# Side-chain recognition in a minibinder against a Knr4/Smi1-like protein

The target was a Knr4/Smi1-like domain-containing protein from Hypericibacter.

Target sequence: MSLKDFETAMRLIEENEDQADFVGPRDAALVDKAEKALGIKFPPSYRQFLLRLGAGSFGALEIYGVIDDEWEGSSVPDAVWYTLSERDEYDLPKHLLVIAAAGDGPLYCLKLGQEKEPPVIFYSPGLEEEEQDSEIAAADFGAFLLEGVRDELDA

Starting minibinder sequence: SDIDEFYRRQMKRWVRVNIERLYEKYRAGYSREDFARLFKRNGPHPRFLDQIYDIAMEEIREYERRR

Predicted complex (target, then binder):
């Protein structure tokens, strides 16, 4: 499901390149280095996103990813830098990977765990665990990306 | 570099996407420090706060002129 949704999203992006601004394909070695820096394993669909697009935007949709290995001096949309910064500044749980911002506050995070393709959840920095939104934003990364791309095309 | 230029485009894109919200905060009297907190949590990058602030103010003033 997630990889199928990812491939559908890729086709839509390729058909609408005028709205796309991605850093481009990342080497597998760089992606592996990012996993080590974060102490996590990327879900397969998110890894494909990194390998093929890296990080960037489609219209107003911005997906954080991997740009280079300069993570102490990086910026949005660098997911490694962002996630590490949130861990340091706001005690972001280490099983969360920040992949986007939801606007005025919440973050979209992959909730890493035992699932091969984990869900995307909302996380509000600075709120206690019992105050967090309990709802899943998307079933997995592929669904998240496809829904976001479709929303941009319908806007 | 290509990567530096990519970051600049993403900062400008983010400001333009959020221009109405940023303009409202500007009119409400947000200080540079208020914007820095906003950018750090919800926008592109905390390391280049001067850069994004300058981009934001330029875009806000252009937005105001075009209204």
């Amino acid at each position: 499901m997630s990889l199928k949704d990812f491939e559908t999203a890729m086709r839509l992006i390729e058909e609408n390149e005028d709205q796309a601004d991605f850093v481009g394909p990342r080497d597998a070695a760089l992606v592996d280095k990012a996993e080590k820096a974060l102490g996590i394993k990327f879900p397969p669909s998110y890894r494909q996103f990194l390998l093929r697009l890296g990080a960037g935007s489609f219209g107003a949709l911005e997906i954080y990813g991997v740009i280079d290995d300069e993570w102490e001096g990086s910026s949005v949309p660098d997911a490694v830098w962002y996630t590490l910064s949130e861990r340091d500044e706001y005690d972001l749980p280490k099983h969360l990977l920040v992949i986007a911002a939801a606007g005025d506050g919440p973050l979209y995070c992959l909730k890493l765990g035992q699932e091969k393709e984990p869900p995307v959840i909302f996380y509000s920095p600075g709120l206690e665990e019992e105050e967090q939104d309990s709802e899943i934003a998307a079933a997995d990364f592929g669904a998240f990306l496809l829904e976001g791309v479709r929303d941009e095309l319908d806007a | 570099s290509d990567i530096d230029e990519f970051y600049r485009r993403q900062m400008k894109r983010w400001v333009r996407v959020n221009i109405e919200r940023l303009y409202e905060k500007y009119r409400a009297g947000y200080s540079r420090e208020d914007f820095a907190r906003l950018f750090k949590r919800n926008g592109p990058h905390p390391r280049f706060l001067d850069q994004i602030y300058d981009i934001a103010m330029e875009e806000i003033r252009e937005y105001e002129r075009r209204r």

All structures and binding effects described here were predicted by computation, and none was measured in a laboratory.

## Helix 1 and loop position 45

The first mutant combined Q10N, R13E and K40R and was predicted to bind more weakly than its parent, the starting design. In helix 1 of the parent, Q10 hydrogen-bonded to target D21 and S57. R13 formed a salt bridge with target E62 and hydrogen-bonded to the backbone of target G59 and A60, while K40 in helix 2 had no consistent partner. The mutant could not be placed reliably on the target. Charge reversal beside E62 was a plausible cause, although the mutations were not separated.

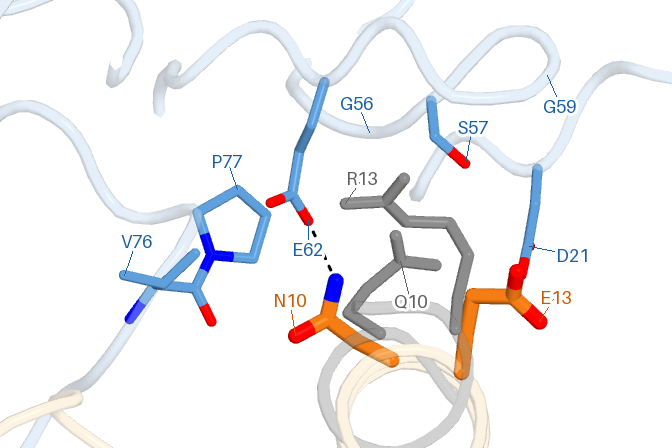
Binder mutations Q10N and R13E near target D21, S57, G59 and E62, with old side chains in gray, new ones in orange and target residues in blue. Each close-up shows one of several predicted models, with close polar atoms joined by dashes; only those that persist from model to model count as bonds in the text.

H45N, in the loop before the binder's third helix, was expected to enhance affinity. The histidine had rested against target S75 and hydrogen-bonded to it through its own backbone. Asparagine preserved both interactions, added a hydrogen bond to the backbone of target S74, and packed against target S74 and W81. Its compact, neutral amide apparently fitted this loop better than the imidazole ring. The mutant became the parent.

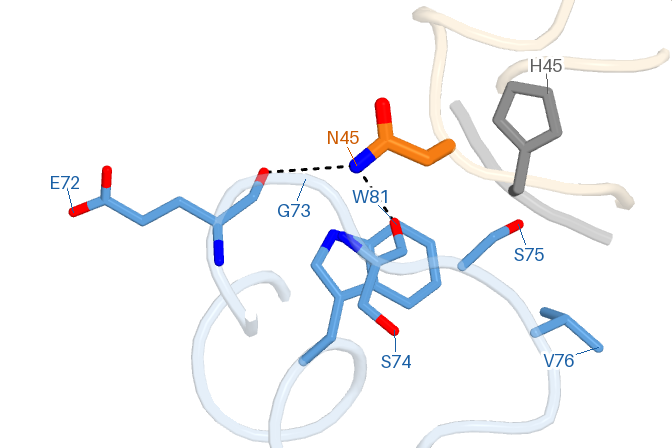
Binder mutation H45N beside target S74, S75 and W81.

Y7R, V17Q and L49F together scored above that parent. In helix 1, arginine kept the tyrosine's packing against target I67 and its hydrogen bond to target S74, and added a salt bridge to target D68. Q17 gave up the valine's contact with target A60 in this model, and position 49 in helix 3 had no steady partner as either residue. The salt bridge was an attractive explanation, but no single mutation could be credited. All three were carried forward.

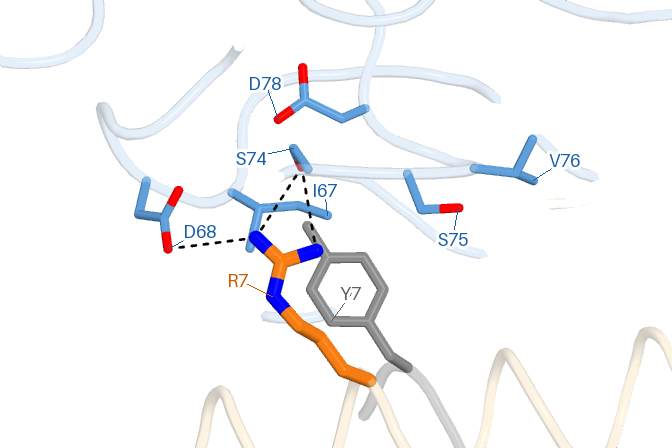
Binder mutation Y7R beside target I67, D68 and S74.

I3M, near the start of helix 1, was predicted to be strongly harmful. Methionine still touched target I67 and also reached target V23, but binder F6 lost its packing against target G56, and binder R7 its packing against target I67 and S74. The longer, unbranched side chain may have disturbed the seating of the helix, at a cost greater than the value of the extra contact.

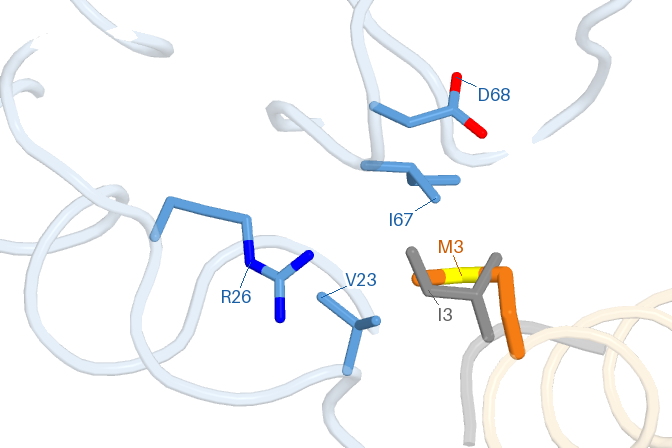
Binder mutation I3M near target V23, I67 and D68.

The mutant carrying R7K, Q10R and N45E was expected to reduce affinity. K7 only grazed target S74 and S75, without the arginine's salt bridge or hydrogen bond. R10 traded a hydrogen bond to target D21 for a salt bridge to target E62, while binder R13 turned toward D21 and released the backbone of target G59 and A60. E45 touched only target G73, whereas asparagine had hydrogen-bonded to the backbone of target E72 and S74 in the parent. The new ion pairs apparently did not make up for these losses.

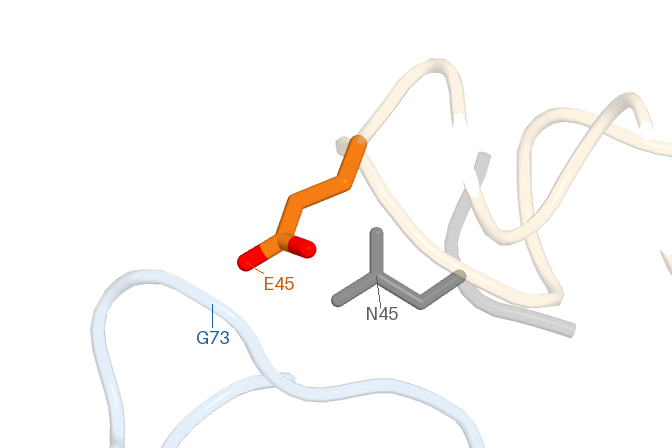
Binder mutation N45E near target G73, with the old binder superimposed on the new pose.

## Helices 2 and 3 and the acidic face

E33D was predicted to be harmless, scoring about level with the parent, which was retained. Neither side chain at this helix 2 position made a lasting contact with the target, so shortening it while keeping its charge probably mattered little.

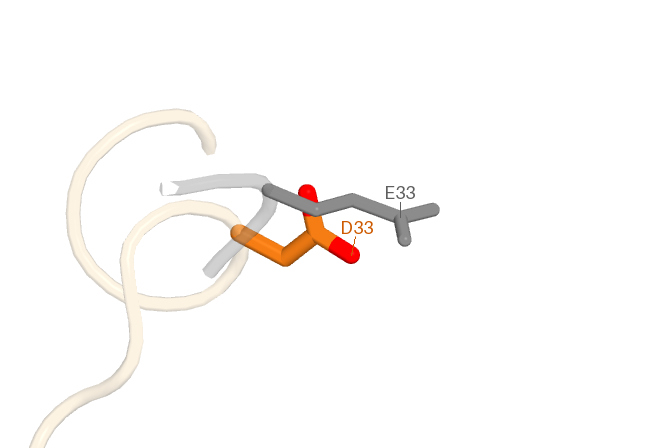
Binder mutation E33D, with no target residue near enough to be drawn.

With R47Q in helix 3, the binder was predicted to bind more weakly. Arginine had packed against target G73 and hydrogen-bonded to its backbone, whereas glutamine kept only the packing. The shorter side chain may have fallen short of the backbone carbonyl, and it also removed a positive charge near the acidic target residue E72.

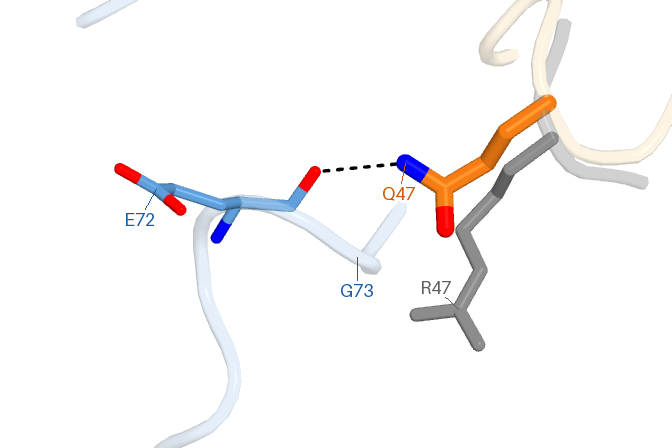
Binder mutation R47Q beside target E72 and G73.

The combination of R13E, R47K and F48L scored below the parent. E13 lost the arginine's hydrogen bonds to target S57, G59 and A60 and its salt bridge to target E62. K47 paired with target E72 in place of the hydrogen bond to target G73, and L48 merely brushed target S74 and S75, where phenylalanine had packed. Both mutants containing R13E thus fared poorly, consistent with repulsion from E62, but each carried other changes.

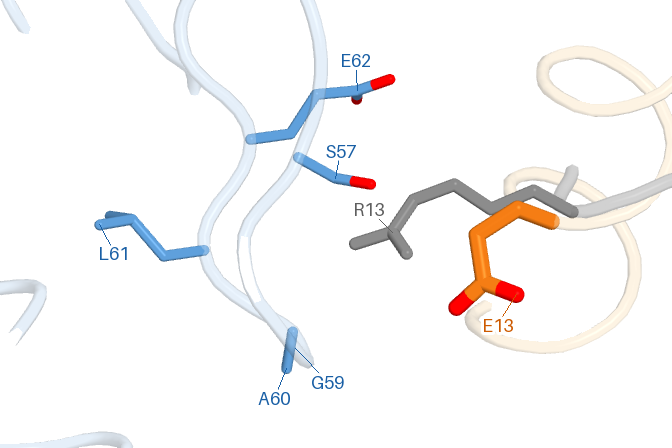
Binder mutation R13E near target S57, G59, A60 and E62.

## The hydrophobic patch and the serine-rich target loop

I3V, F6P and R9N, all in helix 1, were together expected to reduce affinity sharply. In the parent, I3 touched target I67, R9 formed a salt bridge with target D21, and F6 lay against target F22, V23, G56, I67 and P77. No dependable bound structure emerged for the mutant. Proline removed the aromatic ring and, lacking a backbone NH, could also have distorted the helix. That made it the likeliest cause, though its effect was not isolated.

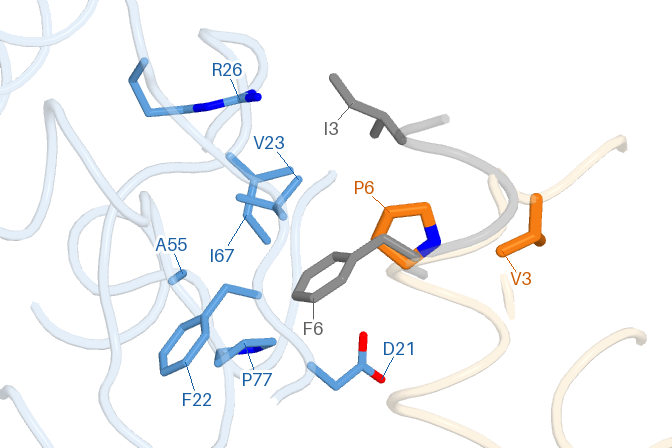
Binder mutations F6P and I3V near target F22, V23, I67 and P77, with the mutant superimposed on the parent's pose.

The loop mutant N45D was predicted to bind far more weakly. Aspartate lost the hydrogen bonds to target E72, S74 and S75 and the packing against target W81, leaving only a contact with target G73. Asparagine and aspartate are nearly the same size, so the result pointed to chemistry. An amide can donate hydrogen bonds to backbone carbonyls, whereas a carboxylate cannot and may also be repelled by E72. The similar loss of contacts with E45 fitted this reading.

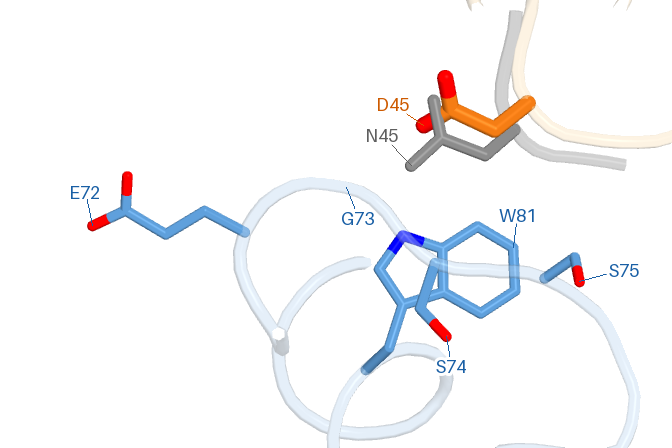
Binder mutation N45D beside target E72, G73, S74, S75 and W81.

At the neighboring loop position, P44F was predicted to be helpful. Proline had only skimmed target S75 and W81, while phenylalanine packed against target V76, plausibly burying more nonpolar surface. In helix 1, I3 gained contact with target D68, and F6 and Q10 made new contacts with target D21. Binder R7 lost its salt bridge to D68, so that ion pair appeared dispensable. This mutant became the parent.

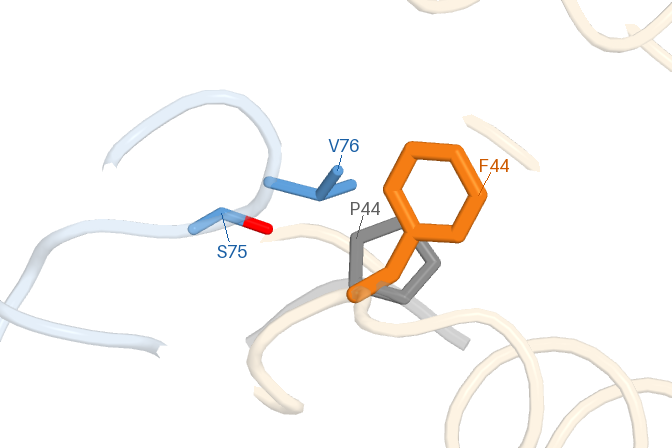
Binder mutation P44F beside target S75 and V76.

F6W, Q10N and G43V together were predicted to be harmful. Tryptophan kept most of the phenylalanine's packing and hydrogen-bonded to the backbone of target D21, but no longer touched target G56. The shorter N10 bonded to target E62 instead of target D21 and S57. In the binder loop, V43 packed against target W81 and Y82 but lacked the glycine's backbone hydrogen bonds to target S75 and V76. The added bulk seemed a poor exchange for these polar contacts, although the cost could not be assigned to one mutation.

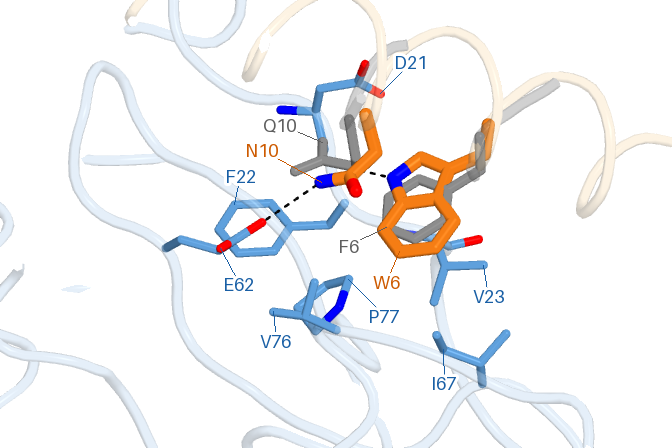
Binder mutations F6W and Q10N near target D21, F22, V23, E62, I67 and P77.

## The backbone of the binder loop

A mutant with I3N, R7V and G43M scored below the parent. N3 still touched target I67 and hydrogen-bonded to its backbone and to target R26, but lost contact with target D68. V7 kept the packing against I67 without the arginine's hydrogen bond to target S74. M43 reached target Y82 and preserved the backbone bond to target V76, but not the one to target S75. Like valine, methionine may have crowded a site suited to glycine, though the helix 1 changes could equally have been responsible.

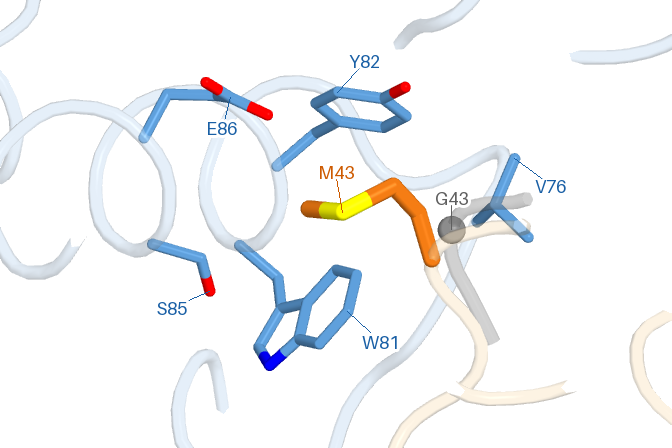
Binder mutation G43M near target V76, W81 and Y82.

N45P was expected to reduce affinity. Proline packed against target S74, S75 and W81, but with neither a side-chain amide nor a backbone NH it made none of the asparagine's hydrogen bonds. Binder R7 regained its salt bridge to target D68, evidently without compensating. The loss was smaller than with N45D, perhaps because proline preserved the packing and brought no negative charge.

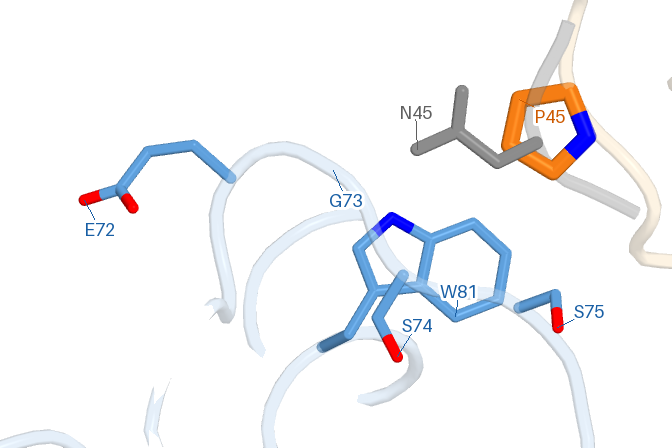
Binder mutation N45P beside target E72, S74, S75 and W81.

R9A, G43D and F44R together scored far below the parent. They removed the side chain that paired with target D21, introduced a carboxylate where glycine's backbone met target S75 and V76, and replaced the ring lying on V76 with a charged group. The mutant's position on the target was too uncertain to show which change mattered most.

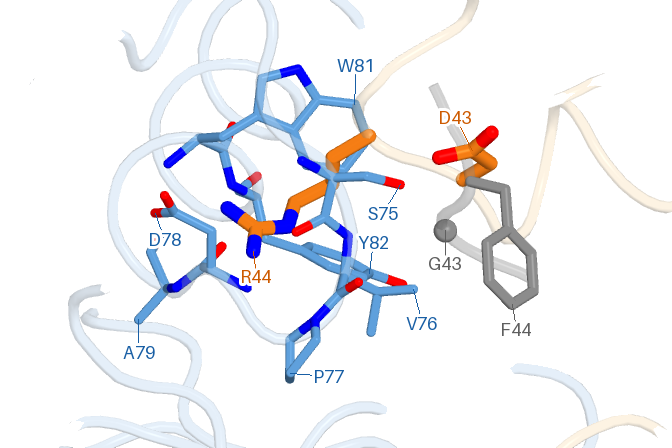
Binder mutations F44R and G43D near target S75, V76, W81 and Y82, with the mutant superimposed on the parent's pose.

## Arginines along helix 1

R7Q was predicted to leave affinity about unchanged. Arginine had packed against target I67 and hydrogen-bonded to target S74, and glutamine touched both only lightly. Meanwhile, the backbones of binder R41 and G43 gained hydrogen bonds to target Y82 and W81, respectively, which may have offset the loss. Arginine therefore seemed inessential here, casting further doubt on its role in the earlier gain. The parent was kept.

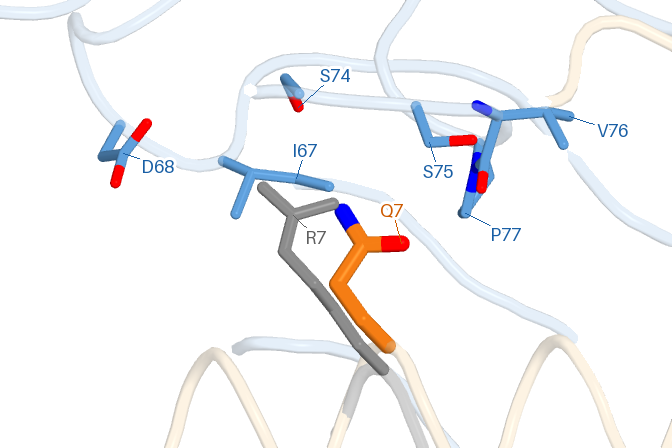
Binder mutation R7Q near target I67, D68, S74 and S75.

R21A was predicted to be harmless, and it did not replace the parent. Alanine abolished the salt bridge to target D104 and made no stable contact of its own. An ion pair at the edge of an interface competes with water, which could explain why this one appeared to contribute so little.

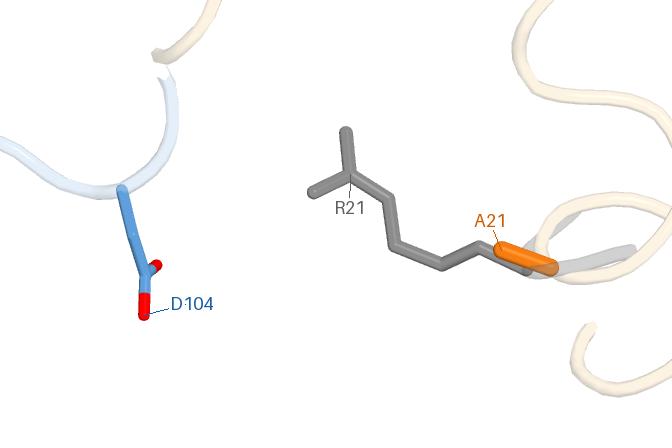
Binder mutation R21A near target D104.

## What the target asked of a binder

The best design carried Y7R, V17Q, P44F, H45N and L49F, and was predicted to bind far more tightly than the starting design, with a confidently modelled interface.

Final sequence: SDIDEFRRRQMKRWVRQNIERLYEKYRAGYSREDFARLFKRNGFNPRFFDQIYDIAMEEIREYERRR

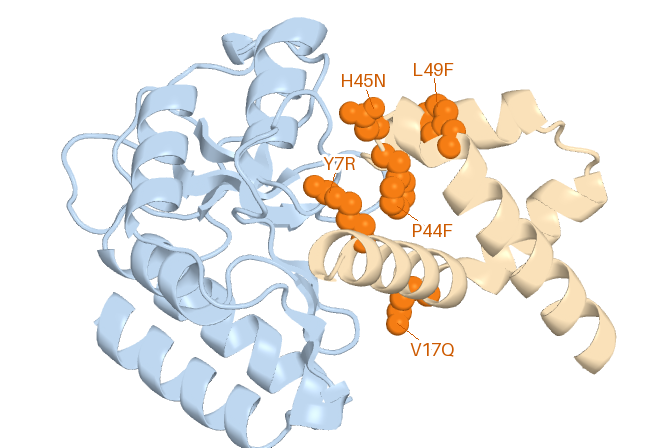
The final complex, with the target in pale blue, the binder in pale orange and side chains that differ from the start as orange spheres.

The predictions favored a binder that gripped the target with both helix 1 and the loop before helix 3. Single mutations gave the clearest guidance. Position 45 called for a small, neutral hydrogen-bond donor, asparagine, facing the backbone of target E72 and S74. Phenylalanine was preferred to proline at 44, against target V76. Isoleucine was preferred to methionine at 3, beside target I67, and arginine to glutamine at 47, beside target G73.

Combined mutations gave less certain support for keeping F6 on the hydrophobic patch around target F22, V23, I67 and P77, and R9 and Q10 beside target D21. The same held for R13 near target E62, G43 against target S75 and V76, and F48 on S75. Binder positions 7, 21 and 33 tolerated glutamine, alanine and aspartate, respectively.

The predictions argued against acidic residues at 45 and probably 13, proline at 45 and probably 6, and possibly any side chain at 43. Overall, they favored close packing and hydrogen bonds to the target's backbone over additional salt bridges.